Client: My target is a DUF6247 family protein from Streptomyces phaeochromogenes: MVAHAAELDPVVPPMPERTPKALREAIAEHTPKLLPDFDEHWKWAIADTFDLGPVPAFVAFWWGEYAIARDSELDAHVHDLEHRAAESTETAEAKALLEEASKIRYRVRELEPGE

My starting nanobody is: QVQLVESGGGPVEAGGSLRLSCAASGRTFNIYTMAWFRQAPGKEREFLSVLLSSGVATSIADSVKGRFTMSRDPAKITVYLQMNGLKPEDTAVYYCAAEGWDTEGGLFEESGYGDWGQGTQVTVSS

Folding the sequences together gives this model.
Amino acid sequence: MVAHAAELDPVVPPMPERTPKALREAIAEHTPKLLPDFDEHWKWAIADTFDLGPVPAFVAFWWGEYAIARDSELDAHVHDLEHRAAESTETAEAKALLEEASKIRYRVRELEPGE
Amino acid sequence: QVQLVESGGGPVEAGGSLRLSCAASGRTFNIYTMAWFRQAPGKEREFLSVLLSSGVATSIADSVKGRFTMSRDPAKITVYLQMNGLKPEDTAVYYCAAEGWDTEGGLFEESGYGDWGQGTQVTVSS
């Protein structure tokens, strides 16, 4: 049960179970801005096709997106990297910034439930 | 899987402008990283620009920096490549590509993208 936030230090909510349902519930509770895109992707990739084959990849993708969005400092850092890449006039700098953001996205996909 | 269709290519005079479009099968795909590549005759595909799922876009290749701009429409079903100051060396087939939710690879390489359009020809004359 999530503690009432008004009296607590900011915390990063733990990763949910690796299921579409648990992930959706975590998104709805902690990162609701992701929910419209999550639901649209589920509809397009799984629901409308009547095919469960894509579910593991779907969960892996949204696991990573949630892992960043739930952590306000990490989210701000990734956005900063991407924003600076867009503003850079130097190709090498822009590439390095985007590669760093990509490494973070890859790393968070390795988080386990409860972390 | 996403089906991608490029359009907007054609002949253009040096110094001119074109806007290429890439439409997914009428579906919103704002959750994908999208990129433009090009392939000139006899050359490897060259990465040009990327639009991240966050909506951040940049033109990375030195040969096009400051001249090409990647963007997405408000409905998020079409991405664009605005090409200004075109040169004969920009003559190529231009491809859009989408990072699949099950692909791995760098943002700047063909292997990072799982879905590709058929390409649209751009021919820049002197």

Where does it sit?

Consultant: On a mostly helical surface. Binder I31 and W101 meet an aromatic patch around target H41 and F61, CDR2 meets target E82, and binder F108 lies against target L98. Numbering is sequential along each chain, not an antibody scheme. Everything here is computational: structures and outcomes come from prediction, not an assay.

Client: Take binder R to V at position 27, T to N at 28 and F to Y at 108. R27 touches target W44, T28 nothing steadily, and F108 target K95, L98 and E99. Is predicted binding diminished?

Consultant: Yes, greatly. No reliable pose emerges, so the cause is unclear. The start remains our baseline.

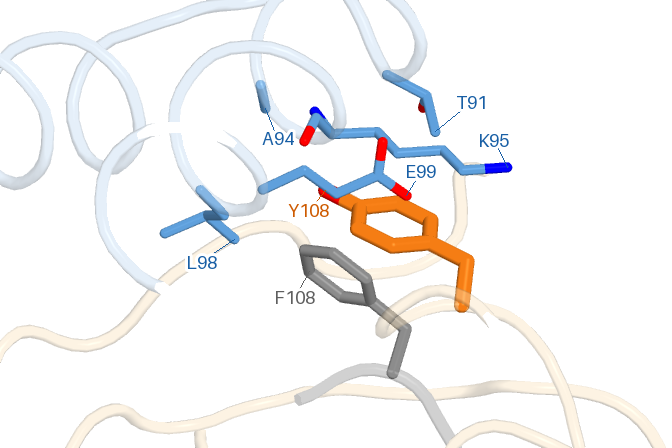
F to Y at position 108 near target K95, L98 and E99, with old side chain gray, new orange and target blue. Throughout, dashed lines are the polar contacts of just the one model drawn; a bond that most other predictions lack is treated as absent in the text.

Client: Should I expect a boost from T to V at position 33 and E to P at 99, where neither has steady contacts?

Consultant: No, expect a steep decline. Placement becomes uncertain; perhaps proline distorts CDR3.

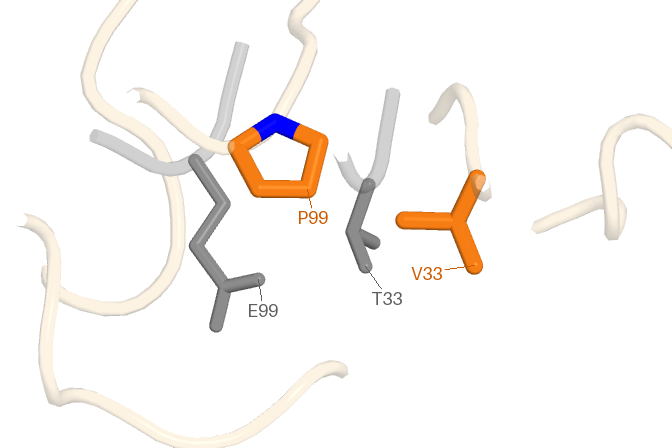
T to V at position 33 and E to P at 99.

Client: Consider R to K at position 27, S to K at 54, T to D at 58 and F to V at 108. S54 hydrogen-bonds to target E82; T58 grazes target A85, A86 and L98. An improvement?

Consultant: No, a large predicted regression, without a dependable pose. Valine may be too small to replace F108.

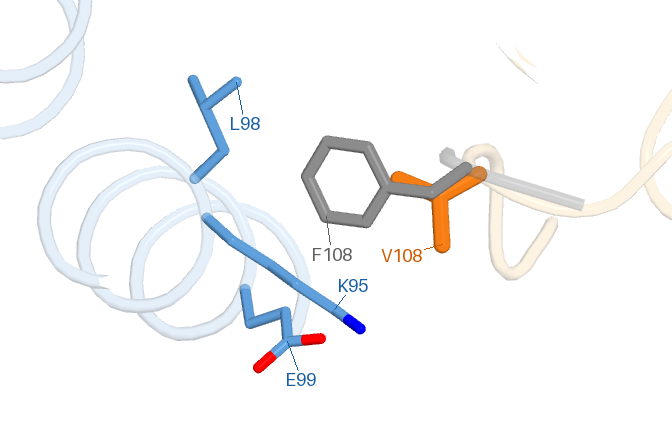
F to V at position 108, overlaid near target K95, L98 and E99.

Client: Take Y to H at position 32, L to G at 52 and T to I at 58. Y32 brushes target H41 and W44; L52 meets target E82 and L98. Is predicted binding diminished?

Consultant: Yes, sharply. The pose is unresolved, possibly because glycine removes leucine's packing.

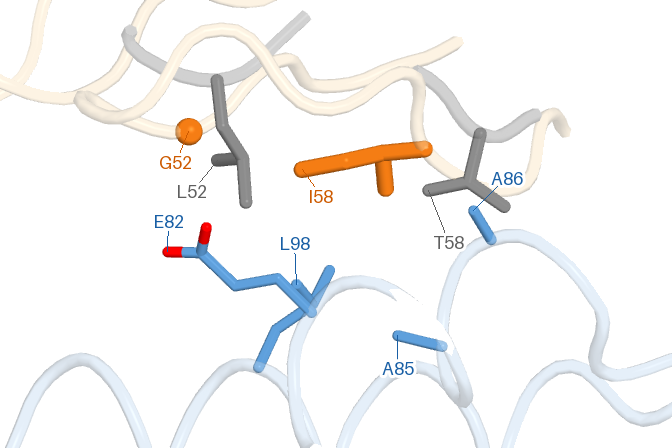
L to G at position 52 and T to I at 58, near target E82, A85, A86 and L98.

Client: Should I expect a boost from N to S at position 30, S to R at 53 and E to Y at 99? N30 skims target D37, and S53 target E65.

Consultant: Yes, a large boost is likely; this becomes the baseline. S30 hydrogen-bonds to target D37, and Y99 to target Y106. R53 rests on target F61 and salt-bridges target E65, despite the target's positive R105 nearby. These polar pairings plausibly help, though no swap is isolated.

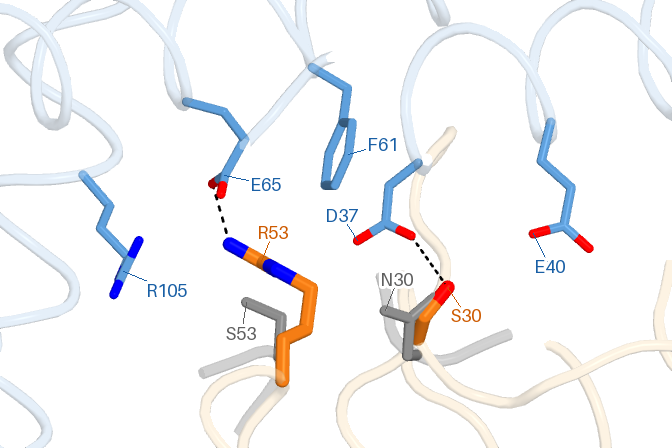
S to R at position 53 and N to S at 30, near target D37, F61 and E65.

Client: Is R to F at position 53, Y to W at 99 and F to D at 108 an improvement? The old residues' target partners include E65, Y106 and L98, respectively.

Consultant: No, a severe predicted regression, with no trustworthy pose. Phenylalanine cannot keep the salt bridge, and aspartate may repel target E99.

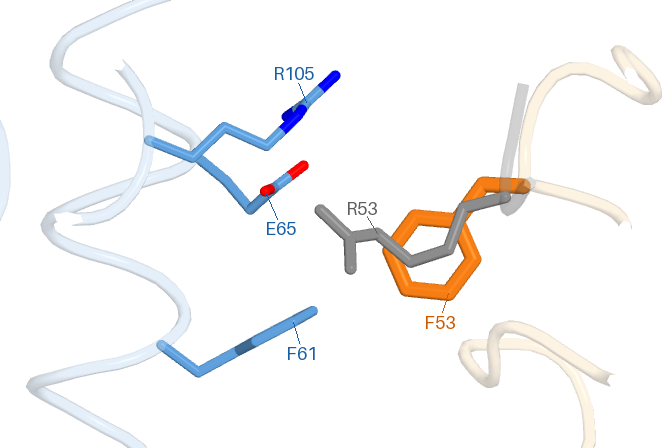
R to F at position 53, overlaid near target F61, E65 and R105.

Client: Take R to L at position 27, I to E at 31 and L to W at 107. I31 contacts target H41, W44, F61 and W62; L107 contacts target L98. Is predicted binding diminished?

Consultant: Yes, heavily. Placement is unreliable; burying a charge among aromatics could be costly.

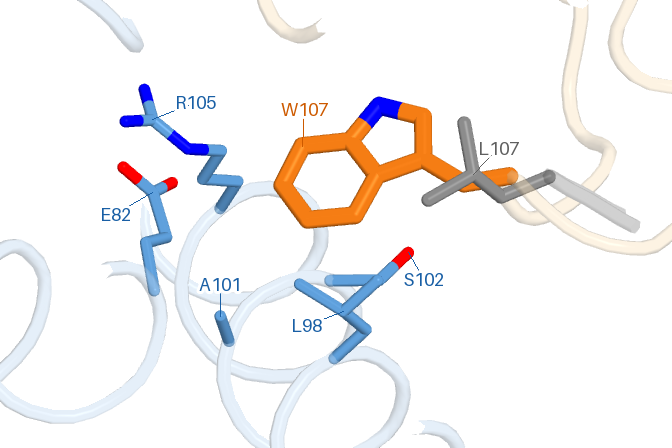
L to W at position 107, near target E82, L98 and R105.

Client: Consider Y to R at position 32, L to I at 52, W to N at 101 and L to D at 107. W101 spans target H41, W44, A57, F58 and F61. Should I expect a boost?

Consultant: No, expect a major decline. No convincing pose forms, perhaps for want of tryptophan's broad ring.

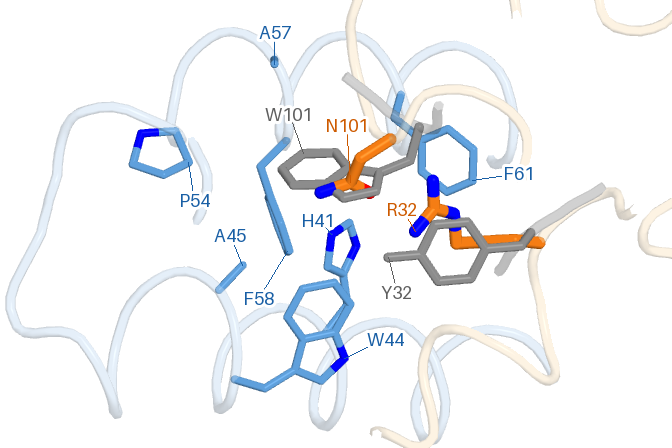
W to N at position 101 and Y to R at 32, overlaid near target H41, W44 and F61.

Client: Is S to N at position 30, Y to E at 99, E to V at 104 and G to L at 105 an improvement? S30 contacts target D37, Y99 and E104 target Y106, and G105 nothing steadily.

Consultant: No, a predicted regression. N30 keeps the hydrogen bond, V104 meets target S102 and Y106, and binder D102 salt-bridges target R109. Losing Y99's hydrogen bond may outweigh the gains.

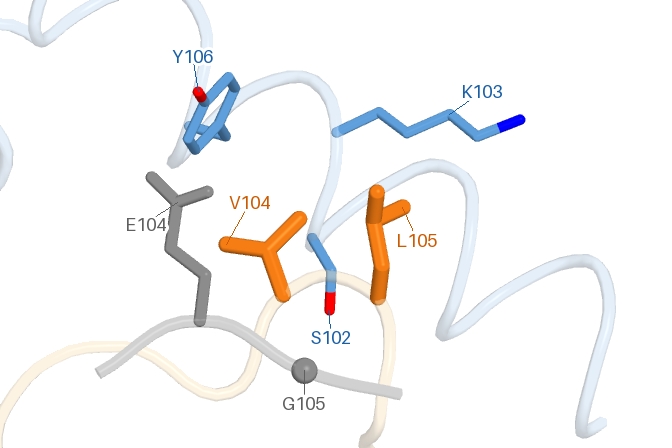
E to V at position 104 and G to L at 105, overlaid near target S102, K103 and Y106.

Client: Take V to S at position 56 and F to R at 108. V56 now only grazes target E82, H83 and A86. Is predicted binding diminished?

Consultant: Yes, drastically, leaving no settled pose. Arginine may sit poorly beside target K95 and L98.

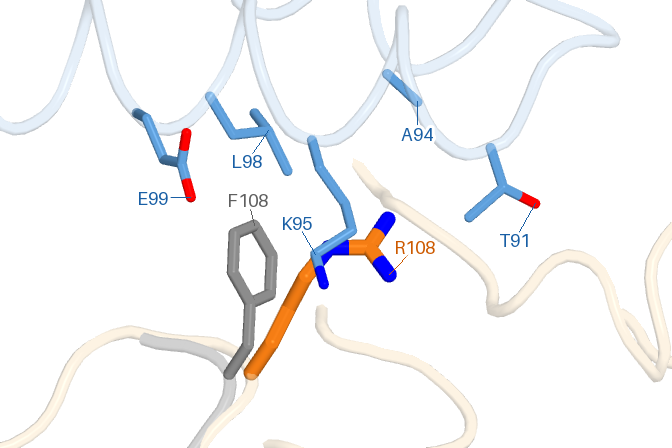
F to R at position 108, overlaid near target K95, L98 and E99.

Client: Should I expect a boost from Y to R at position 32 and T to S at 103? Y32 brushes target W44; T103 lacks steady contacts.

Consultant: Yes, a boost is likely, and both join the baseline. R32 has no steady partner, and S103 skims target Y106 and R109. Binder V2 gains target W44 while W101 loses target F58; the mixed shifts offer no clear explanation.

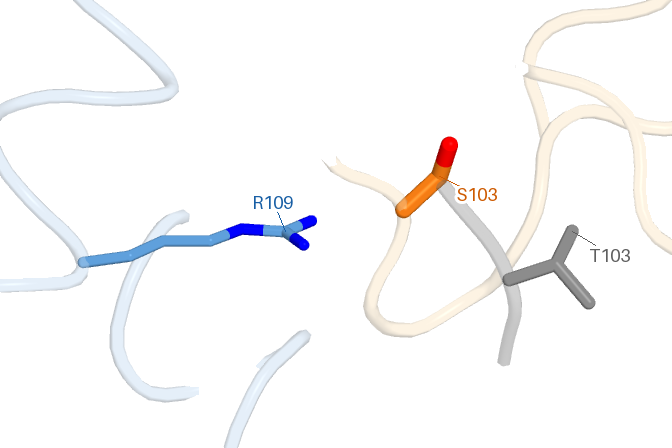
T to S at position 103, near target R109.

Client: Is S to D at position 54, L to F at 107 and F to Y at 108 an improvement? S54 grazes target E82; the others share target L98.

Consultant: No, a large predicted regression. D54 hydrogen-bonds to target H79, and Y108 to target K95's backbone. However, D54 may repel target E82, and F107 makes only glancing contacts.

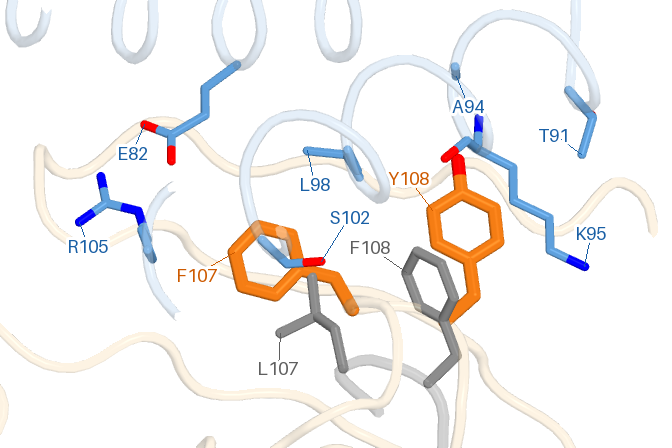
L to F at position 107 and F to Y at 108, near target E82, K95 and L98.

Client: Take L to M at position 52 and F to W at 108. L52 meets target E82; F108 still covers target K95, L98 and E99. Is predicted binding diminished?

Consultant: Yes, diminished. Those contacts persist, and M52 adds target L98, so the contacts don't explain it.

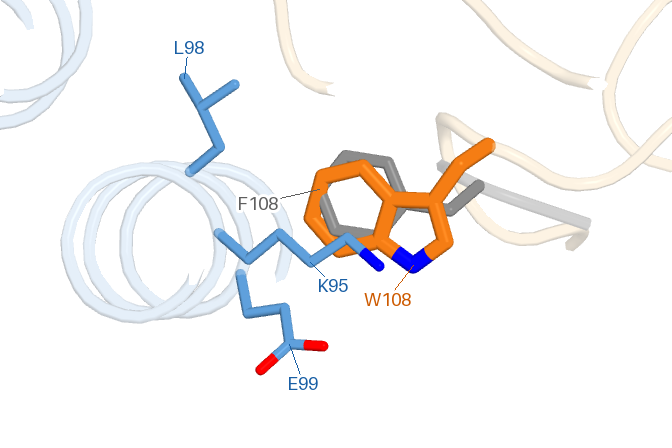
F to W at position 108, near target K95, L98 and E99.

Client: Should I expect a boost from R to Y at position 32, E to I at 104 and S to E at 111? E104 brushes target Y106; the others lack steady partners.

Consultant: Yes, a boost is likely, giving a new baseline. Y32 grazes target W44, while I104 and E111 hold no contacts. Binder I31 and W101 regain target W44 and F58, respectively, which may outweigh losses elsewhere.

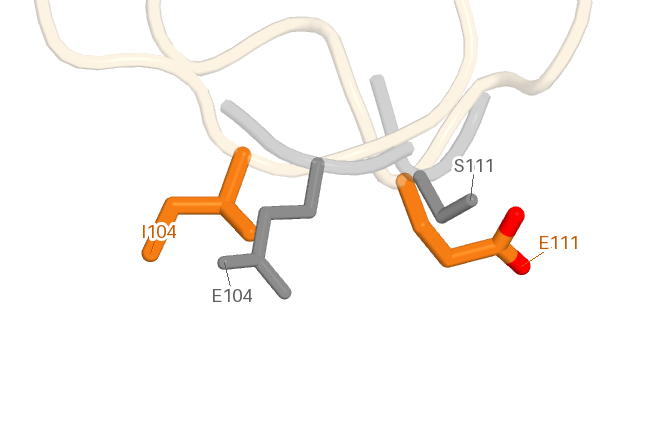
E to I at position 104 and S to E at 111, overlaid.

Client: Consider R to K at position 27, T to H at 28, S to N at 30 and F to E at 108. R27 and F108 retain their original partners; T28 skims target E40, and S30 target D37. An improvement?

Consultant: No, a steep predicted regression. H28 and N30 hydrogen-bond to those acids, but K27 and E108 disengage, and I31 loses target F61 and W62. Lost packing probably dominates.

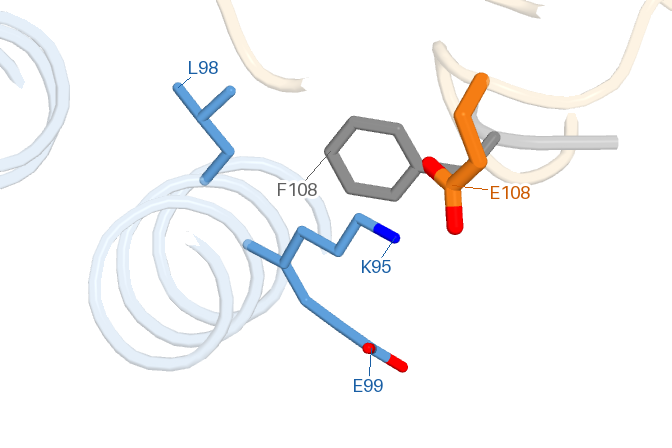
F to E at position 108, near target K95, L98 and E99.

Client: Take T to D at position 33, G to S at 100, G to L at 105 and E to D at 109. None touches the target steadily. Is predicted binding diminished?

Consultant: No, it is enhanced, and all are kept. The new residues also lack steady contacts, though Y32 settles against target W44 and S103 loses a backbone hydrogen bond to target Y106. Altered loop shape is one possible explanation.

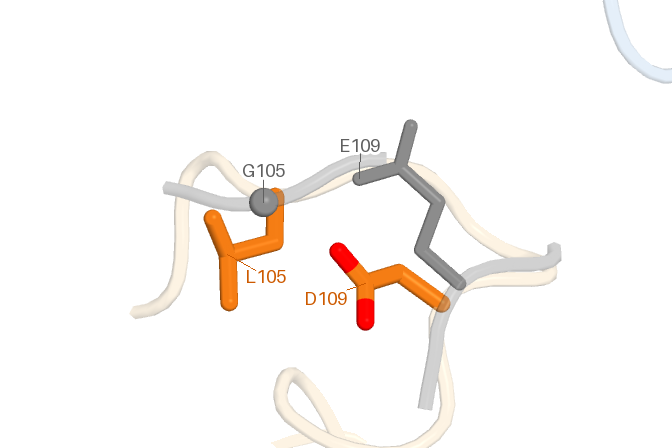
G to L at position 105 and E to D at 109.

Client: Which design is best overall?

Consultant: This baseline, predicted to bind far better than the start: QVQLVESGGGPVEAGGSLRLSCAASGRTFSIYDMAWFRQAPGKEREFLSVLLRSGVATSIADSVKGRFTMSRDPAKITVYLQMNGLKPEDTAVYYCAAYSWDSILGLFDEEGYGDWGQGTQVTVSS

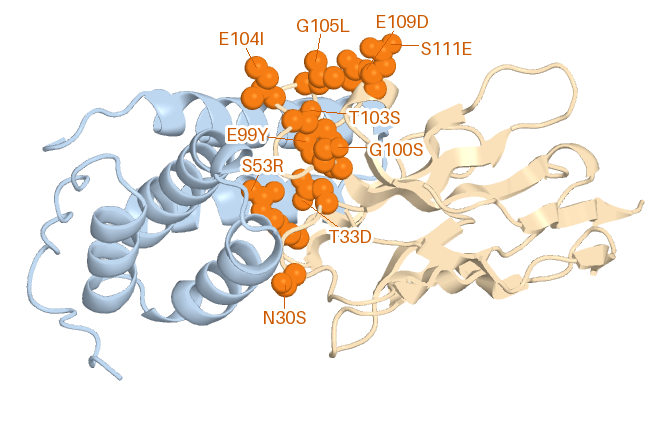
The final complex, target pale blue and binder pale orange, with side chains differing from the start as orange spheres.

Client: What does this target want?

Consultant: The predictions favor hydrophobic I31 and W101 on the target's aromatic patch, R27 and Y32 against target W44, and F108 against target K95, L98 and E99. Every F108 replacement fares worse, even aromatic ones, though always alongside other swaps.

Around that core, they favor hydrogen-bonding S30 and S54 at target D37 and E82, nonpolar L52 and V56 beside target E82, positive R53 at target E65, and possibly tyrosine at 99. Polar framework residues D62 and K65 engage target T91 and the adjoining loop. They disfavor variants that shrink the hydrophobic anchors, put charges in their place, or set an acid beside target E82.